# Replacements in a minibinder against EsiB

The target was the bacterial secretory immunoglobulin A-binding protein EsiB.

Target sequence: MRNFMRTTLLACVLSLCPVASGSAGPVEDGTLAFVRGDYATALRLLRPLAEQGDAKAQFNLGVMYVRGAGVPRDHVVAHKWLNLAANRYPASEENWRIKTTKLRKVIATLMTPAQIAEAQRLAREWKPKKK

Starting binder sequence: MENREELEELRRLIEEEEMDETDRILAEKKMREIEQILAEEEGGGGGTREERRRRIRKLRAQLRAAIKQQKIFNQLEKELEKEKKQ

Modelled complex:
């Protein structure tokens, strides 16, 4: 068996990379990285998924902007991401759509009307990236 | 690896965290799925042992991520309410 297979398994089993092969998926891994304070890993995993339209990734990225976790605090950008997330949850996650909308509205109470308008414009102009 | 010990931790986290009924039902469903796979392993169920362990690790990580996401929401909601009242 050739050694290059070790890297191919997604870098996966390097048999040893069995932790990676046993991961929950990139959104879940990014969430867990965020919770443990590994913001660099969280951004690396979550930002591409958020740009592709994954609602959970968009929610987490929005929260990171609310707190300034790994990125400068920015309520305008946070509002944009939470707005996008609220519009992209599947029907089976209606409860999270409601929670995300509630959070976005709370953040809006900390913003000026001009900031809210800018966040809404950013959300309207946003388009999912491919892949 | 002590799969049952980790399941007890996750069950405790589910009980401690504020969740609406829908989220709690989904978390309990995923817990039951893990328990079913463990029962299959003891009974010589389908699939290889490594495949079952991989499935369990993935499901546990998914469940932990879901619980932590709920915690993030609950904490942030409280933080923002304090900021609004100031």
């Amino acid at each position: 068996m050739r050694n290059f297979m070790r890297t191919t398994l997604l870098a996966c089993v390097l048999s040893l990379c069995p932790v990676a092969s046993g991961s929950a998926g990139p959104v879940e891994d990014g969430t867990l990285a965020f919770v443990r304070g590994d913001y660099a890993t969280a951004l690396r995993l979550l930002r591409p998924l958020a740009e592709q339209g994954d609602a959970k990734a968009q929610f987490n990225l929005g929260v990171m902007y609310v707190r300034g976790a790994g990125v400068p605090r920015d309520h305008v950008v946070a509002h944009k991401w939470l707005n996008l997330a609220a519009n992209r949850y599947p029907a089976s996650e209606e409860n999270w759509r409601i929670k995300t909308t509630k959070l976005r509205k709370v953040i809006a109470t900390l913003m000026t009307p001009a900031q809210i308008a800018e966040a809404q414009r950013l959300a309207r102009e946003w388009k999912p990236k491919k892949k | 690896m002590e799969n049952r010990e980790e399941l007890e931790e996750l069950r405790r986290l589910i009980e401690e965290e504020e969740m609406d009924e829908t989220d709690r039902i989904l978390a309990e469903k995923k817990m039951r799925e893990i328990e079913q796979i463990l029962a299959e392993e003891e009974g010589g169920g389908g699939g290889t042992r490594e495949e079952r362990r991989r499935r369990i690790r993935k499901l546990r990580a998914q469940l932990r991520a879901a619980i932590k996401q709920q915690k993030i929401f609950n904490q942030l909601e409280k933080e923002l309410e304090k900021e609004k009242k100031q």

All structures and binding outcomes described here were predicted by computation, and none was measured.

## Along the binder's third helix

Trial 1 made the replacements R54H+L80A, after which the binder was predicted to hold the target far more loosely than the running best, then the starting design. Binder L80 had rested against target L103, V106 and I107, whereas binder R54 had no consistent partner. The variant could not be placed on the target with confidence, so its contacts were unknown. Stripping the leucine from a hydrophobic patch seemed the likelier cause, although a paired change could not establish that.

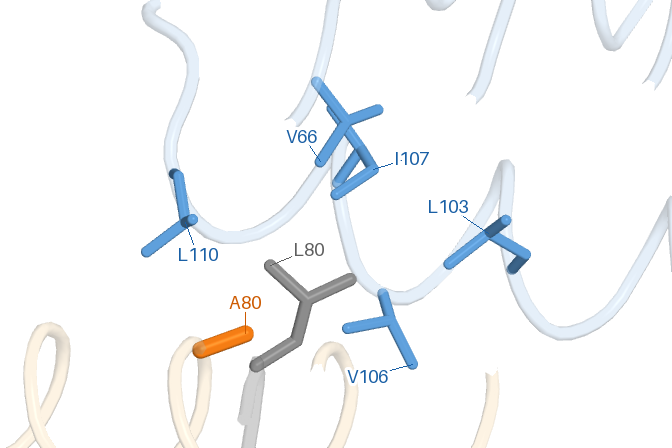
Binder L80A is shown near target L103, V106 and I107, with the old side chain in gray, the new one in orange and target residues in blue. These views use one predicted model apiece and draw its polar contacts as dashes; the text counts only contacts that most of the models share.

Trial 2 tested F73Y+K78N, and the computed outcome against the running best was a wash. Binder F73 had lain against target F59, W96 and K99. Tyrosine, which adds only a hydroxyl to the ring, kept those neighbors and also reached target L103. Binder position 78 made no lasting contact in either form. The site appeared to accept a ring of similar size, but neither replacement was kept.

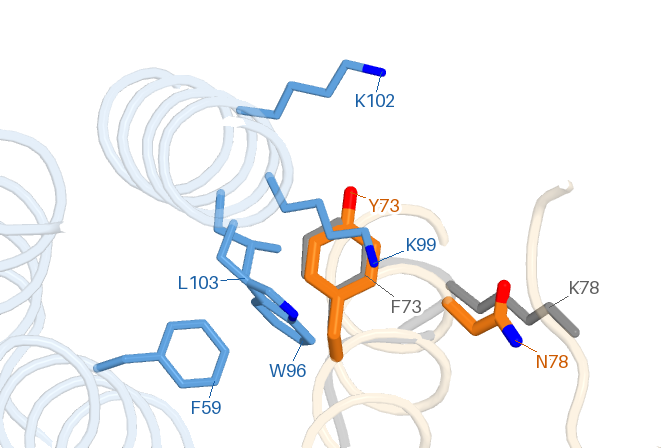
Binder F73Y+K78N is shown with target F59, W96, K99, K102 and L103.

In trial 3, the binder with F73W was predicted to underperform the running best. Tryptophan retained target F59 and K99 and reached K102 and L103, but left W96. Binder I72 and L76 also lost target V63 and V66, respectively, although binder Q69 gained a hydrogen bond to target N60. The larger ring may have disturbed the seating of the helix, and phenylalanine stayed.

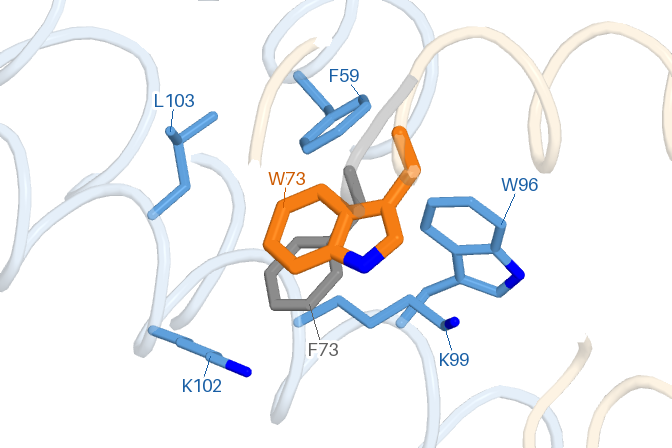
Binder F73W is shown with target F59, W96, K99, K102 and L103.

Trial 4 introduced L80T, and the modelled binder held on more loosely than the running best. Threonine still met target V106 and I107 but no longer reached L103. It is shorter and more polar than leucine, and its branch next to the backbone suits a helix less well. This single replacement suggested that the patch preferred a longer hydrophobic side chain, in keeping with trial 1. Leucine was retained.

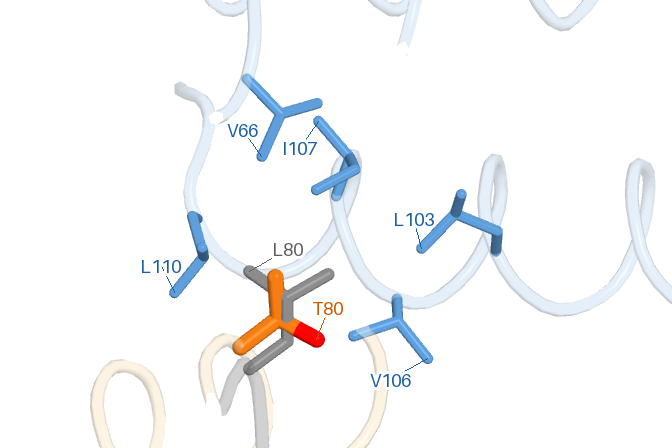
Binder L80T is shown beside target V66, L103, V106, I107 and L110.

## Around target N95 and W96

For D23E in trial 5, the predicted outcome relative to the running best was a gain. Binder D23, in the second helix, had formed hydrogen bonds to target N95 and W96 and a salt bridge to K99. Glutamate gave up the salt bridge, kept the hydrogen bonds and settled against W96. Elsewhere, binder D20 gained a hydrogen bond to target N95, as did binder Q69 to target T31, while binder Q62 parted from target E28. The extra methylene perhaps let this polar cluster fit together more comfortably. D23E was carried forward.

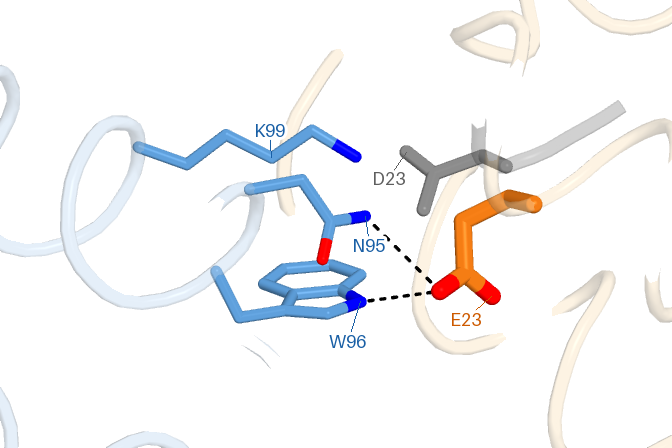
Binder D23E is shown with target N95, W96 and K99.

## The middle of the interface and the binder's N-terminus

In trial 6, the binder with I72N fell far short of the running best in predicted binding. Binder I72, in the third helix, had nestled among target F34, V35 and V63. Asparagine merely grazed target F34, V35 and R67, and the hydrogen bond from binder Q69 to target T31 disappeared. An amide needs hydrogen-bond partners to repay the cost of leaving water, and these hydrophobic side chains offered none, which probably explained the loss. Isoleucine stayed.

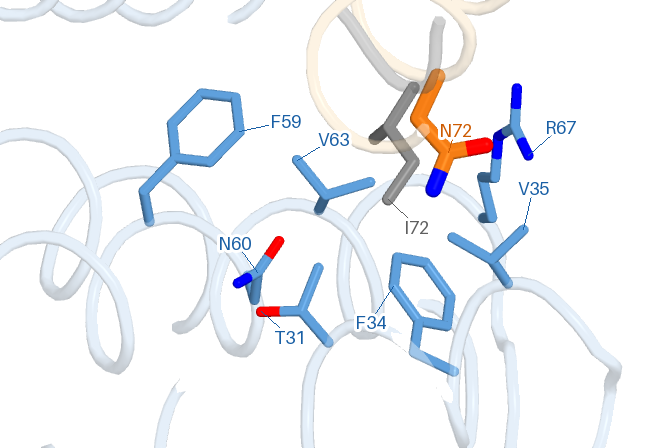
Binder I72N is shown among target residues including F34, V35, V63 and R67.

After M1Q in trial 7, the binder was expected to hold on about as tightly as the running best. Neither methionine nor glutamine at the start of the binder chain kept in touch with the target, so the change in polarity presumably had little to act on. The replacement was not adopted.

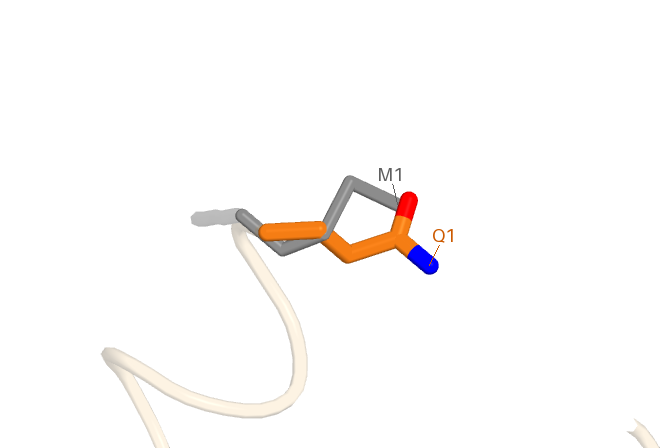
Binder M1Q is shown with no target residue near enough to be drawn.

## The edges near target A24 and R73

Trial 8 tried A61I, which came out as a predicted gain over the running best. Binder A61, in the third helix, had touched only target A24, whereas isoleucine spread across G22, S23 and A24. Binder R57, K58 and K68 also picked up contacts with target G22, A24 and L32, respectively, although binder Q62 lost a hydrogen bond to the backbone of target A24. These small target residues apparently left room that a larger aliphatic side chain could fill. A61I joined D23E in the running best.

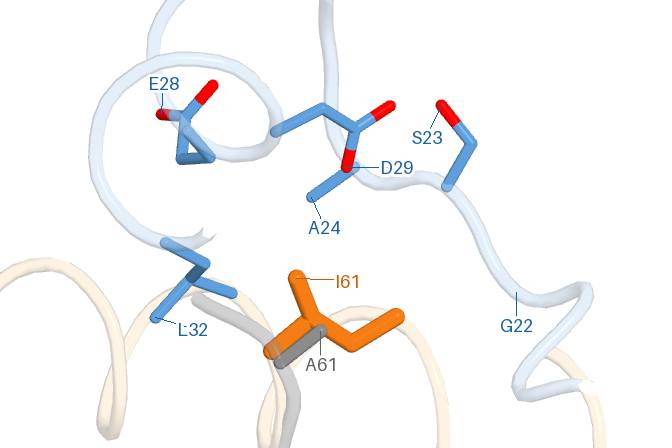
Binder A61I is shown near target G22, S23, A24 and L32.

In trial 9, the binder with Q75E+E83F matched the running best in computed binding. Binder Q75 had only brushed target R67, and glutamate turned that into a salt bridge. Farther along the third helix, phenylalanine at position 83 kept the contact with target L110 but gave up the salt bridge to target R73. Binder I61 also slipped off target G22. The effects may have cancelled, or each may have been small. Neither replacement was kept.

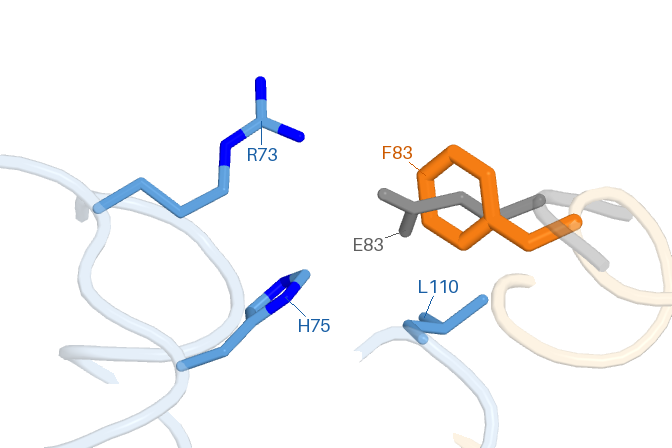
Binder E83F is shown with target R73, H75 and L110.

## Target lysines K99 and K102

Trial 10 combined D20V+E77R, leaving a predicted hold far looser than that of the running best. Binder D20, in a loop, had made a hydrogen bond to target N95 and a salt bridge to target K99, while binder E77, in the third helix, had paired with target K102. No reliable arrangement of the new complex emerged. Valine removed a negative charge and arginine reversed another, so poorer complementarity with the lysines was a plausible cause, though the share of each replacement was unknown. Both were discarded.

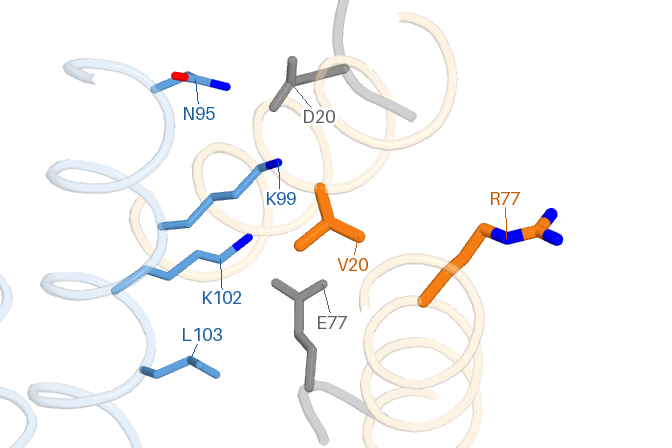
Binder D20V+E77R is laid onto the earlier design's pose beside target N95, K99, K102 and L103.

## Around target E28

For A65K in trial 11, the modelled outcome against the running best was a large loss. Binder A65, in the third helix, had sat against target E28 and L32. Lysine formed a salt bridge with E28 and touched target T31, but left L32. Well away from the replacement, binder D20 lost its hydrogen bond to target N95 and its salt bridge to target K99. A long side chain in a tight space probably shifted the whole binder, costing more than the new charge pair returned. Alanine stayed.

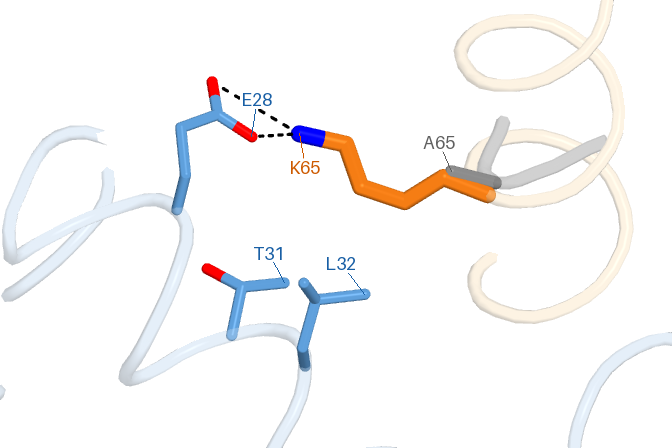
Binder A65K is shown with target E28, T31 and L32, with the old binder laid onto the new pose.

In trial 12, the binder with N3L+Q62K was computed to bind less well than the running best. Position 3, in the first helix, had no stable target partner before or after. Binder Q62 had leaned on target A24, and lysine added target E28 without forming a salt bridge. Meanwhile, binder D20 fitted less closely against target K99, and binder R57 lost target G22. Those shifts may have mattered, but neither replacement could be blamed individually, and both were dropped.

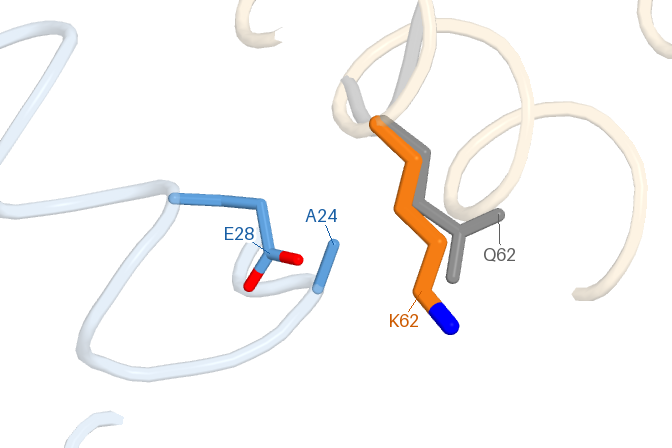
Binder Q62K is shown beside target A24 and E28.

## The rims at target R67 and G22

After E79F in trial 13, the binder was predicted to grip the target about as tightly as the running best. Binder E79, in the third helix, had formed a salt bridge with target R67, whereas phenylalanine lay against target V66. Binder L76 now reached target R67, and binder Q69 exchanged target F59 for T31. Nonpolar contact seemed roughly to make up for the lost charge pair, and the running best was unchanged.

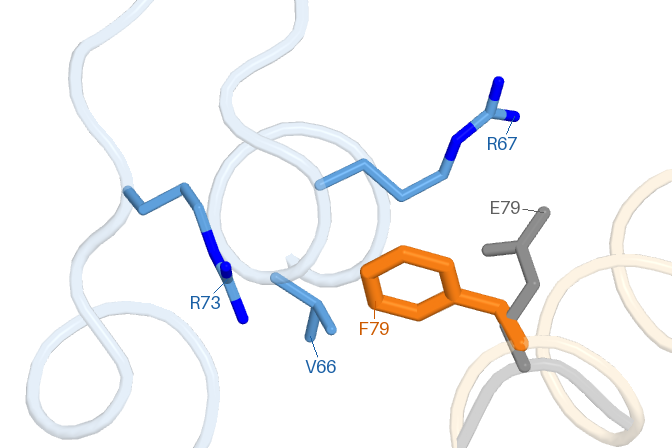
Binder E79F is shown with target V66, R67 and R73.

Trial 14 tested Q75W, and the predicted result was a loss compared with the running best. Tryptophan rested on target R67, which glutamine had hardly reached, while binder R57 came away from target G22. Aromatic rings often pair well with arginine, so the local contact did not explain the outcome. Glutamine was retained.

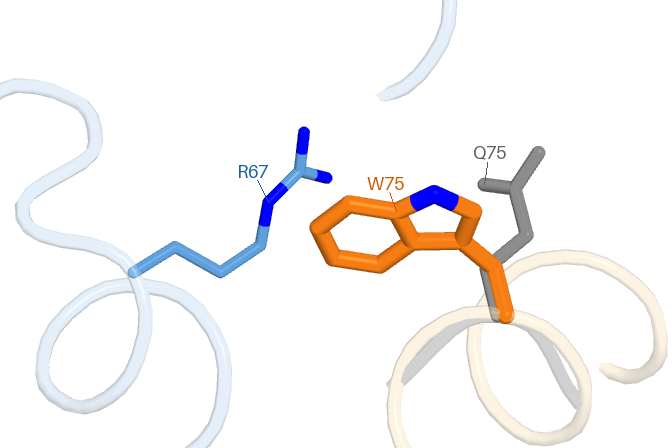
Binder Q75W is shown next to target R67.

In trial 15, the binder with I61F underperformed the running best in the predictions. Phenylalanine covered target G22, S23 and A24 just as isoleucine had, so the contacts offered no explanation. Since isoleucine had also beaten alanine, the site might have favored an intermediate size or a branched shape over a flat ring. Isoleucine stayed.

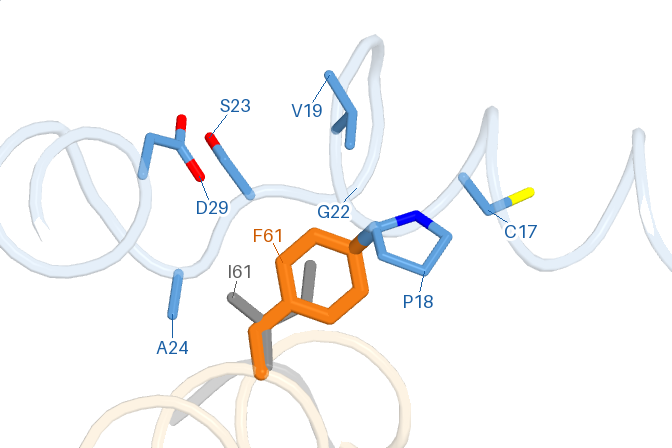
Binder I61F is shown near target residues including G22, S23 and A24.

Trial 16 paired K68G+E79F, after which the binder was predicted to hold on more tightly than the running best. Binder K68, in the third helix, had lain across target L32 and V35, whereas glycine only skimmed T31 and V35. Binder F79 again gave up the salt bridge, but this time its ring met target V66, R67 and R73. Binder Q69 and L76 gained contact with target T31 and R67, respectively, while binder I61 and R64 lost target G22 and L32.

E79F alone had been a wash on the same background, so K68G evidently contributed, by itself or in concert with the ring. Removing the lysine may have let the helix settle differently, although glycine usually destabilizes helices and K68G was never tried alone. Both replacements were kept.

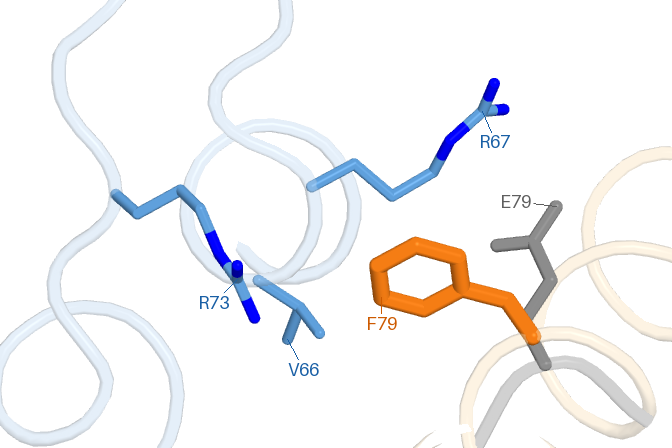
Binder E79F is shown beside target V66, R67 and R73.

## The interface as a whole

The best design carried D23E+A61I+K68G+E79F. It was predicted to bind far better than the starting design, and its interface was modelled with confidence.

Final binder sequence: MENREELEELRRLIEEEEMDETERILAEKKMREIEQILAEEEGGGGGTREERRRRIRKLRIQLRAAIGQQKIFNQLEKFLEKEKKQ

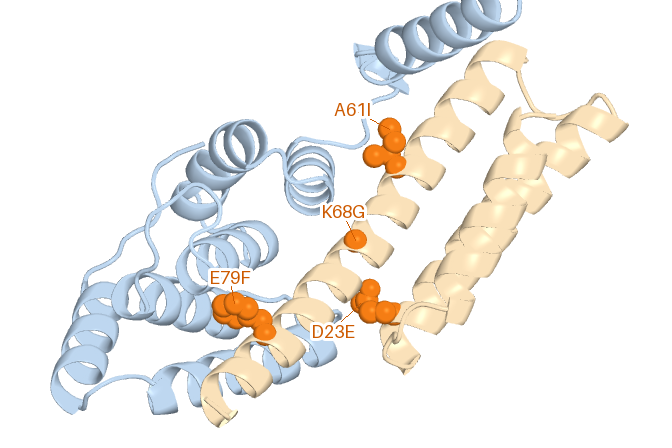
The whole final complex is shown with the target in pale blue, the binder in pale orange and the side chains that differ from the start as orange spheres.

The predictions favored a hydrophobic face on the binder's third helix: I72 against target F34, V35 and V63, a phenylalanine or tyrosine at 73 against target F59 and W96, and L80 against target V106 and I107. Binder L76 and the hydrogen-bonding Q69 and Q70 also lined this face but were never varied. Near target A24 and E28, the preferred binder residues were a branched aliphatic one at 61 and a small one at 65. Phenylalanine at binder position 79 came out ahead only alongside glycine at 68.

Around that face, the favored designs placed binder E23 against target N95 and W96, and kept acidic side chains at binder positions 20 and 77 opposite target K99 and K102, though those two were only changed together.

The predictions argued against shorter, polar residues at binder positions 72 and 80, tryptophan at 73 or 75, phenylalanine at 61 and lysine at 65. A new salt bridge or a bigger ring was no guarantee of tighter predicted binding, and each replacement had to be weighed together with what it changed across the rest of the interface.